A histidine sat at the edge of the site on this target, a DUF7768 domain-containing protein from Lachnospiraceae. It marked the point where a short loop, leaving a helix, ran into a strand of hydrophobic residues, and both chains of an antibody Fv touched it.

Target: MKKVFISSPFRGDVECNTEKARGYSRAAYEEGCIPIAPHLLFPQFLNEDEEKERAAGIAMGLELMLDCDEVWVFGTATEGMEQEIRFAVEHGKHLWFKELPEGGAEL

Starting Fv: VH: QVQLVQSGAEVKKPGASVKVSCKAFGYTFTRSSLHWVRQAPGQGLEWVGWIGPRIGITRYAQKFQGRVTMTRDTSISTAYMELSRLRSDDTAVYYCAREAPNMIPGPLQYWGQGTMVTVSS VL: DIQMTQSPSSVSASVGDRVTIACQASQSISDYLNWYQQRPGKAPQLLIYKATNLQSGVPSRFSGSGSGTDFTLTINSLQPEDFATYYCQQFYSFLYTFGGGTKLEIK

Here is the predicted structure of the unmutated complex.
Amino acid sequence: MKKVFISSPFRGDVECNTEKARGYSRAAYEEGCIPIAPHLLFPQFLNEDEEKERAAGIAMGLELMLDCDEVWVFGTATEGMEQEIRFAVEHGKHLWFKELPEGGAEL
Amino acid sequence: QVQLVQSGAEVKKPGASVKVSCKAFGYTFTRSSLHWVRQAPGQGLEWVGWIGPRIGITRYAQKFQGRVTMTRDTSISTAYMELSRLRSDDTAVYYCAREAPNMIPGPLQYWGQGTMVTVSS
Amino acid sequence: DIQMTQSPSSVSASVGDRVTIACQASQSISDYLNWYQQRPGKAPQLLIYKATNLQSGVPSRFSGSGSGTDFTLTINSLQPEDFATYYCQQFYSFLYTFGGGTKLEIK
């Protein structure tokens, strides 16, 4: 099964963004993929308000990305998502932008 | 509708530099990578490189490493390719092309009209 | 870099003929292969992306097949507008490469 890294917003409206991330992960499952969503995992036991712990979560997420086949990006890229996109390109991971803007039906 | 409009033809001497522009219309500039592809007279297509317009990540073909710089100005939806230390075999039509917005790497969906760069003594 | 080899370099055919064009990659590229058409004096146009998918607006007489290292573009029932040069291009790597092209000429 293909492993896919879920890149989506977390900071800001955390409750809403977490619910969206669950939906994005479900979509990957429905396409026959294994979703890897660090922002659904690491906040369970790391404090995002502690800078050392936020940095650790980002670093561990990037380590998990190395074992993924693809990166699926949802929504407008945040600063954290930009780090993930840069890392993906640096390590040859294919990026898919799954949530297109309105009127983006032409791709 | 998507349109890419490139700057006009250039004539340069060996050793000079050239900077070609590509202005994008009809899509959100920061959501698609922009590529440069050249074609020497009577020859095939040769990929030069790409730039991600929002973050500014670049990748260049090995042949052009150290001679090409790709930049962009997001405020005017314009990408640039600068090629330095020109030689006669750099004579070509240079195309910009928009990568499909839904994946990177992705196919090149829309192409500019091309810019002829002539390098001669 | 991943090298792409097209064959034949040119082919002569008549309106109504069926033509196949081959493209071979120097290593497996899965299905990350595009086909472009270039008419004389024009910019290239995307025909087929990801080996088998027709780009919007491309006639159904065009089809693509293959995976791994060996790919084929097929044109059924040639029309006058199909006389052009065709390029394959891999996008498995962030460092794109094109095949050398196949010129399709009227017999």

That histidine was His94, with residues numbered sequentially along each chain rather than by an antibody scheme. Binder residues are marked VH or VL. At the start, CDR-H3 paired with the target strand from Leu95 to Phe97, CDR-H2 lay against the helix bearing Glu82 and Val89, and CDR-L3 covered the loop between them. All structures and effects were predicted by computation and judged at the interface, not measured.

## Variant 1: VH 102

With VH Asn102→Gly, the modelled interface improved. Both residues made a backbone hydrogen bond to target Phe97, so that pairing needed no side chain. Elsewhere, VH Gly56 gained a backbone bond to target Leu107, and packing increased at target Val89 and His94. Glycine's flexibility may have helped the loop settle. This became the parent sequence, the running best on which further variants were built.

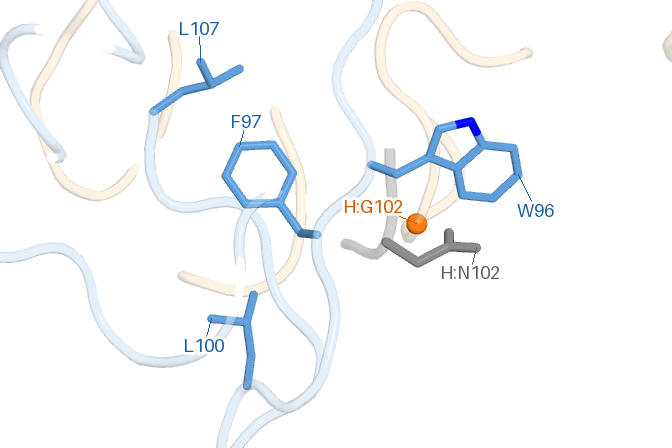
VH Asn102→Gly, with the old residue gray, the new one orange, and target Trp96, Phe97 and Leu107 blue. These views use one predicted model apiece and draw its polar contacts as dashes; the text follows the consensus of the predictions, so the two can differ.

## Variant 2: VH 52 and 103

VH Gly52→Tyr with VH Met103→Phe was predicted to be damaging. The phenylalanine kept methionine's contact with target Trp96 and reached Leu107, while the tyrosine only grazed the target. The binder shifted, and VH Trp50 and Ile55 lost their hold on target Leu107. The added bulk may have displaced CDR-H2.

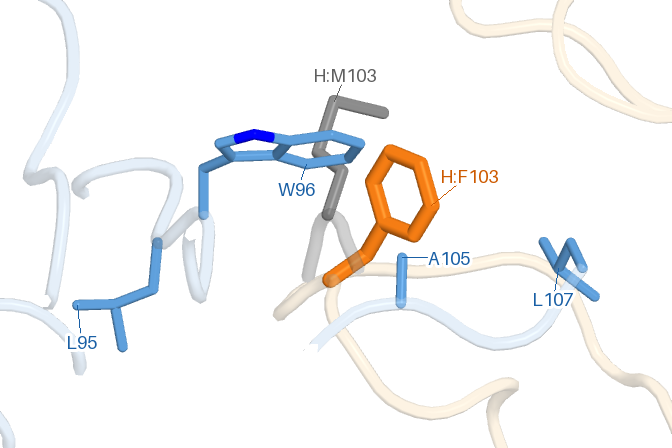
VH Met103→Phe beside target Leu95, Trp96 and Leu107.

## Variant 3: VH 52 and 103

VH Gly52→Leu with VH Met103→Glu was predicted to be advantageous. The leucine brushed target Ile85 and Phe97. The glutamate still rested on target Trp96 and added packing and a hydrogen bond at His94, despite the nearby like charge of Glu70. The Leu107 contacts vanished here too, so their loss alone could not explain the previous result. The new polar contact may have helped, though neither substitution was isolated. Both entered the parent sequence.

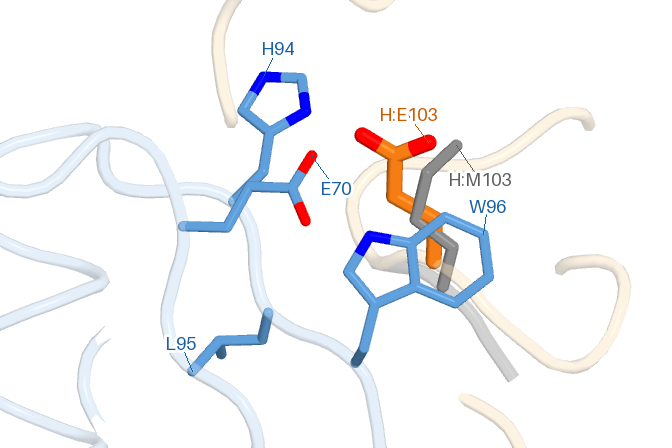
VH Met103→Glu among target Glu70, His94 and Trp96.

## Variant 4: VH 26 and VL 94

After VH Gly26→Ser and VL Phe94→Trp, predicted binding was weaker. VH 26 made no steady contact in either form. The tryptophan stayed on target Val89 and Gly92, reached Leu95, and exchanged packing on Lys93 for a bond to its backbone. These contacts did not explain the decline.

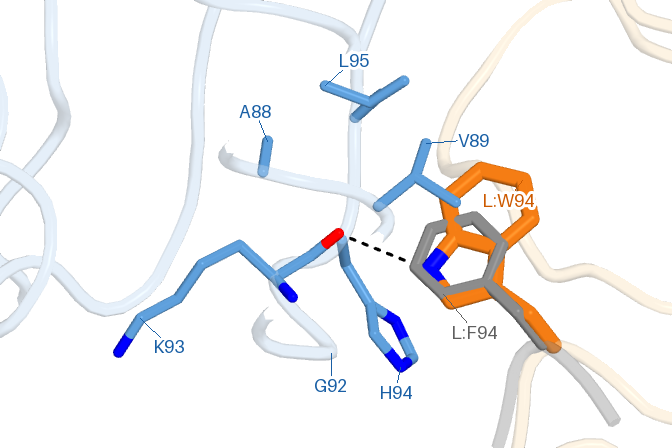
VL Phe94→Trp with target Val89, Gly92, Lys93 and Leu95.

## Variant 5: VH 32 and 104

The pair VH Ser32→Glu and VH Ile104→Leu was predicted to be tolerated, without gain. VH 32 remained out of steady contact. Leucine preserved the backbone bond to target Leu95 and the packing on Phe97, as suited a similar hydrophobic residue. It also leaned on Leu95, but the binder moved and VH Glu103 lost its bond to target His94. The parent sequence stood.

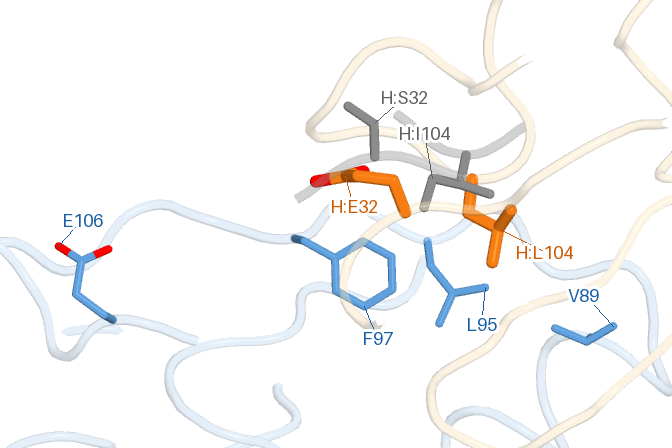
VH Ile104→Leu and Ser32→Glu, shown with target Val89, Leu95 and Phe97.

## Variant 6: VL 94

VL Phe94→Gln alone made the modelled interface deteriorate sharply. The ring had covered target Val89, Gly92 and Lys93, whereas glutamine packed only against Gly92 and bonded to the Lys93 backbone. A hydrogen bond apparently could not replace broad nonpolar contact in this setting.

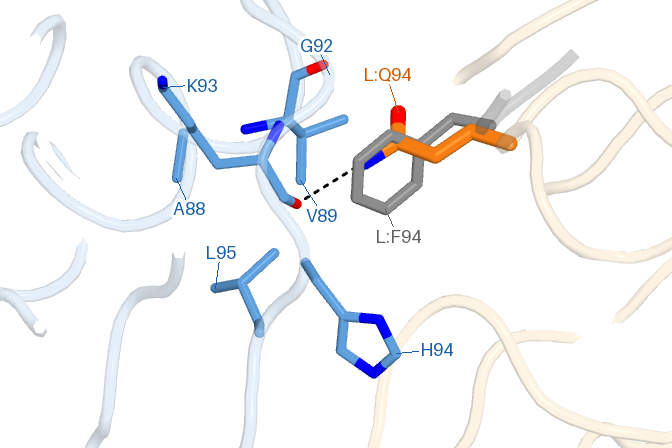
VL Phe94→Gln facing target Val89, Gly92 and Lys93.

## Variant 7: VH 54 and VL 94

Combining VH Arg54→Leu with VL Phe94→Ile left predicted binding about the same. Isoleucine lost all the ring's steady contacts. Meanwhile, in a shifted pose, the leucine settled on target Phe97, where arginine had merely skimmed Thr76 and Ala77. A gain may have offset a loss, and neither substitution was kept.

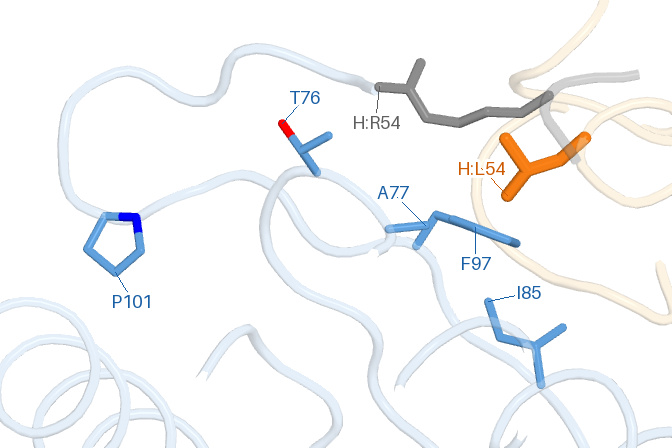
VH Arg54→Leu near target Thr76, Ala77 and Phe97.

## Variant 8: VH 31 and 105

For VH Arg31→Leu with VH Pro105→Thr, the predicted effect was strongly negative. The arginine had rested on target Leu100 and Pro101, and the proline on His94. This variant could not be placed reliably on the target, so its contacts, and each substitution's share of the damage, were unknown.

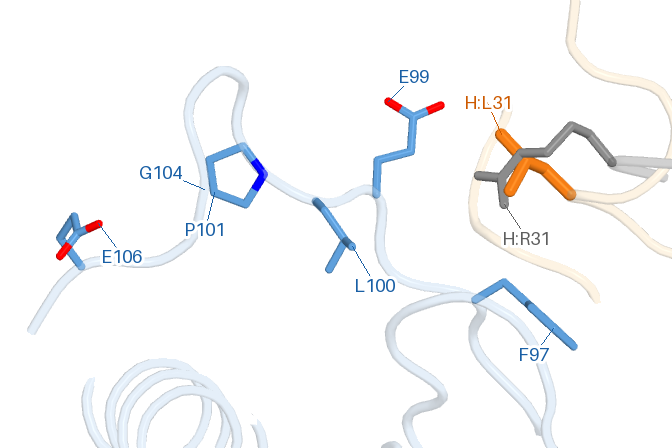
VH Arg31→Leu with target Phe97, Leu100 and Pro101.

## Variant 9: VH 103 and VL 94

VH Glu103→Leu and VL Phe94→Leu together weakened predicted binding. VH Leu103 retained target Trp96 but gave up the packing and hydrogen bond at His94. VL Leu94 held target Val89 and Gly92 but no longer reached Lys93. Both thinned the contact with the target loop, which plausibly outweighed packing gained elsewhere.

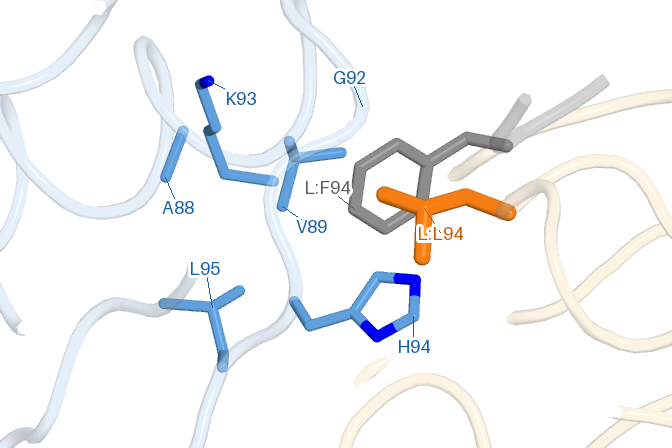
VL Phe94→Leu alongside target Val89, Gly92 and Lys93.

## Variant 10: VH 52 and 103

VH Leu52→Val with VH Glu103→Asp was predicted to be severely damaging. Leucine had touched the target only lightly, while glutamate had engaged target His94 and Trp96. Both replacements were shorter and may have lacked reach, but no trustworthy arrangement of the complex emerged to support that idea.

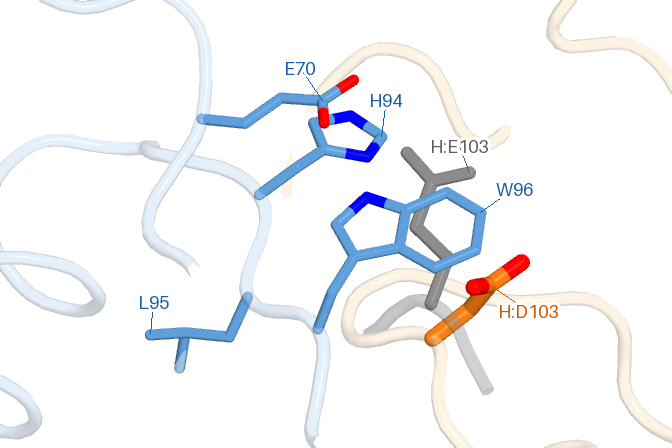
VH Glu103→Asp with target Glu70, His94 and Trp96.

## Variant 11: VL 91 and 94

With VL Phe91→Tyr and VL Phe94→Tyr, predicted binding was stronger. VL 91 only brushed target His94, before and after. VL Tyr94 kept the ring against target Val89, Gly92 and Lys93 and added a hydrogen bond to the Lys93 backbone. Gaining a bond without surrendering packing seemed the likelier cause, although it was not tested separately. Both tyrosines joined the parent sequence.

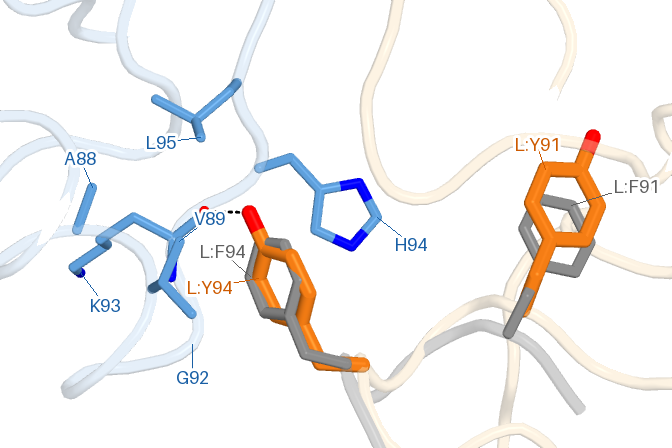
VL Phe94→Tyr and Phe91→Tyr with target Val89, Gly92, Lys93 and His94.

## Variant 12: VH 54 and VL 94

The predicted effect of VH Arg54→Leu with VL Tyr94→Gln was roughly neutral. Glutamine lost the ring's contacts and bonded instead to the backbone of target Val89. The leucine added target Ala77 to the Phe97 contact that arginine by now made, and VH Arg31 moved onto target Gly75 and Phe97. Again, leucine may have compensated for a missing ring. The parent sequence was retained.

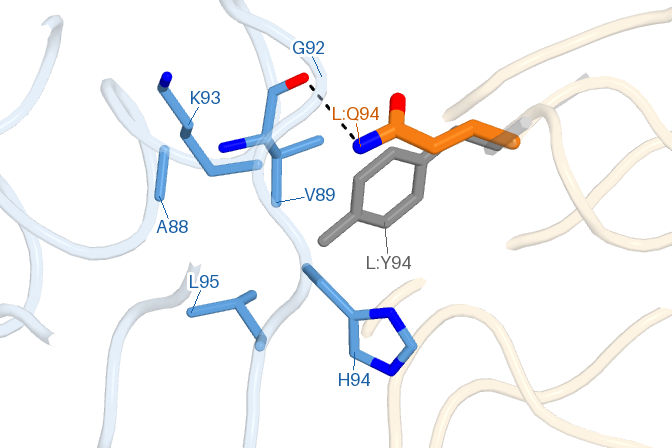
VL Tyr94→Gln beside target Val89, Gly92 and Lys93.

## Variant 13: VH 31 and 105

Under VH Arg31→Ser and VH Pro105→Val, the modelled interface deteriorated greatly. The short serine lost arginine's contact with target Leu100. Valine scarcely reached target His94, where proline had packed, and VH Glu103 lost its bond to that histidine. Either substitution could have been responsible.

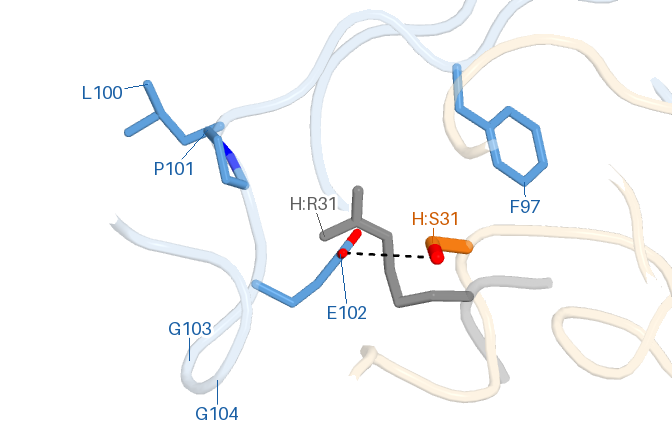
VH Arg31→Ser near target Phe97, Leu100 and Pro101.

## Variant 14: VH 101 and 105

VH Pro101→Ala with VH Pro105→Gln gave much weaker predicted binding. The alanine grazed target Trp96, where proline had made no steady contact, and the glutamine still lay against His94. Yet the binder shifted, and VH Ile57 and Arg59 lost contacts with the target helix. VH Pro105 may therefore have mattered for loop shape as well as packing.

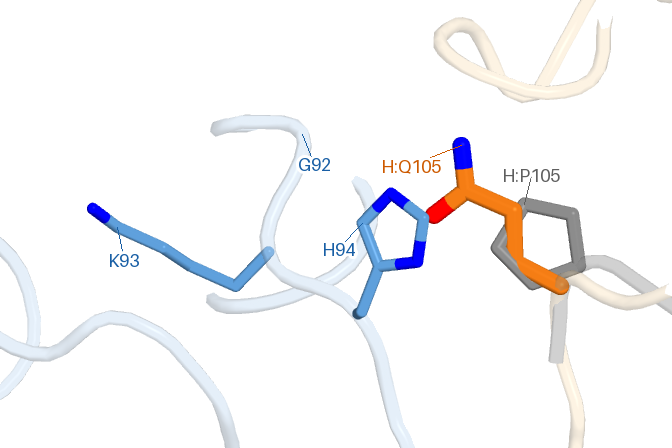
VH Pro105→Gln next to target Gly92, Lys93 and His94.

## Variant 15: VH 54 and 101

VH Arg54→Leu with VH Pro101→Asp had a positive predicted effect. Leucine covered target Ala77 as well as Phe97, a nonpolar patch suited to it, while the aspartate hardly touched Trp96. As the binder shifted, VH Arg31 left target Leu100 to lie on Phe97 and bond to the backbones of Gly75 and Lys98. A similar move in variant 12 pointed toward the leucine without isolating it. Both substitutions were carried forward.

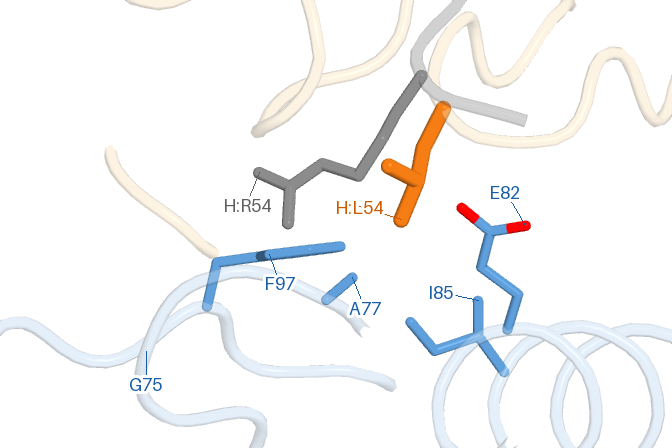
VH Arg54→Leu with target Gly75, Ala77 and Phe97.

## Variant 16: VH 102

On its own, VH Gly102→Thr was predicted to be damaging. Threonine kept the backbone pairing with target Phe97 and added packing and another hydrogen bond there. However, VH Ile55 lost its bond to target Arg86. That loss was at best a partial explanation, since other contacts were gained.

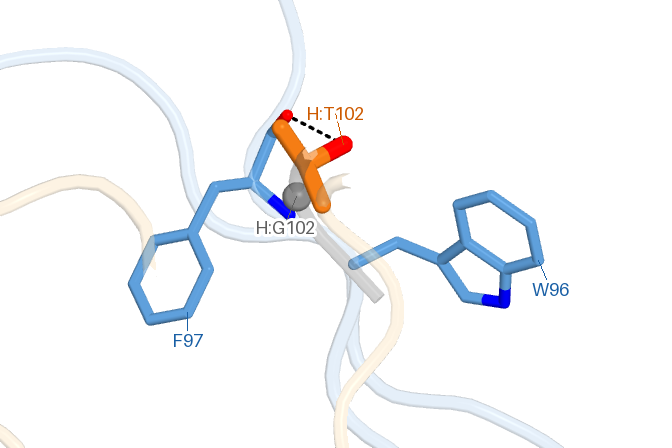
VH Gly102→Thr beside target Trp96 and Phe97.

## Variant 17: VH 102 and 103

VH Gly102→Leu with VH Glu103→Phe left the modelled interface about as good as before. Leucine kept the backbone bond and packed against target Phe97, so a larger residue could fit here. Phenylalanine spread over target Glu70, His94 and Trp96, where glutamate had lately packed only on Trp96. Losses at VH Arg31, Leu54 and Ile55 may have cancelled these gains, and the pair was not adopted.

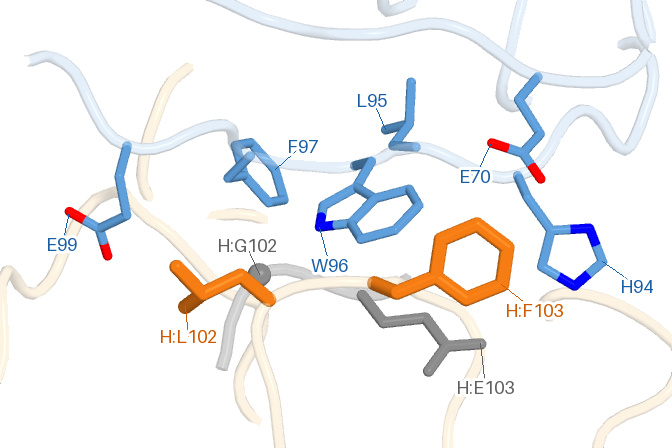
VH Gly102→Leu and Glu103→Phe with target Glu70, His94, Trp96 and Phe97.

## Variant 18: VH 101

VH Asp101→Phe was predicted to be tolerated, with no clear change. Aspartate had skimmed target Trp96, and phenylalanine did little more at Trp96 and Phe97. Such different residues faring alike suggested a permissive position, and aspartate stayed.

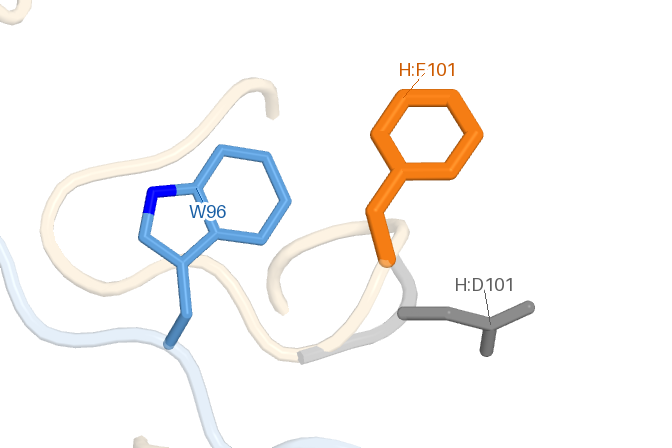
VH Asp101→Phe near target Trp96.

## The resulting design

The best design overall was variant 15, with predicted binding far stronger than at the start and a confidently modelled interface. It carried VH Gly52→Leu, Arg54→Leu, Pro101→Asp, Asn102→Gly and Met103→Glu, together with VL Phe91→Tyr and Phe94→Tyr.

Final Fv: VH: QVQLVQSGAEVKKPGASVKVSCKAFGYTFTRSSLHWVRQAPGQGLEWVGWILPLIGITRYAQKFQGRVTMTRDTSISTAYMELSRLRSDDTAVYYCAREADGEIPGPLQYWGQGTMVTVSS VL: DIQMTQSPSSVSASVGDRVTIACQASQSISDYLNWYQQRPGKAPQLLIYKATNLQSGVPSRFSGSGSGTDFTLTINSLQPEDFATYYCQQYYSYLYTFGGGTKLEIK

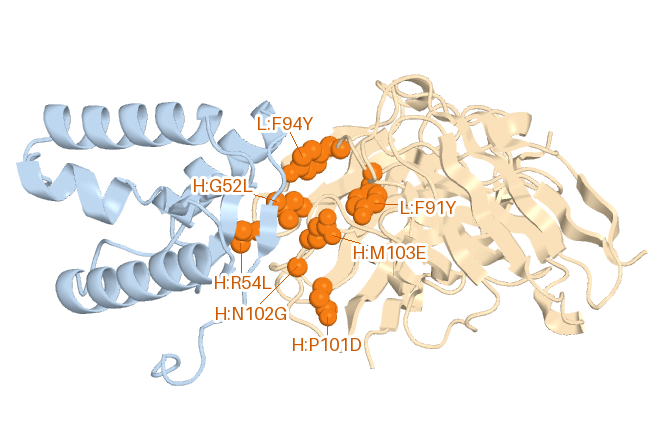
The whole final complex, with the target pale blue, the binder pale orange, and side chains that differ from the start as orange spheres.

The predictions favored a CDR-H3 paired with the target strand, with backbone bonds from VH 102 to target Phe97 and from VH 104 to target Leu95. Glycine suited VH 102, and isoleucine or leucine suited VH 104. VH 103 did best with a side chain able to span target His94 and Trp96, such as glutamate.

Around that core, they favored hydrophobic CDR-H2 residues on the helix, VH Leu54 over target Ala77 and Phe97, and VH Arg31 bonding to the target backbone. VL Tyr94 covered the turn out of the helix, while VH Pro105 and VL Tyr32 and Tyr92 surrounded target His94.

The predictions argued against tryptophan at VL 94, against removing that ring without compensation, and against threonine at VH 102. They also disfavored shortening VH 52 and 103 together, and replacing VH Arg31 or Pro105, although those two were only ever changed in double substitutions.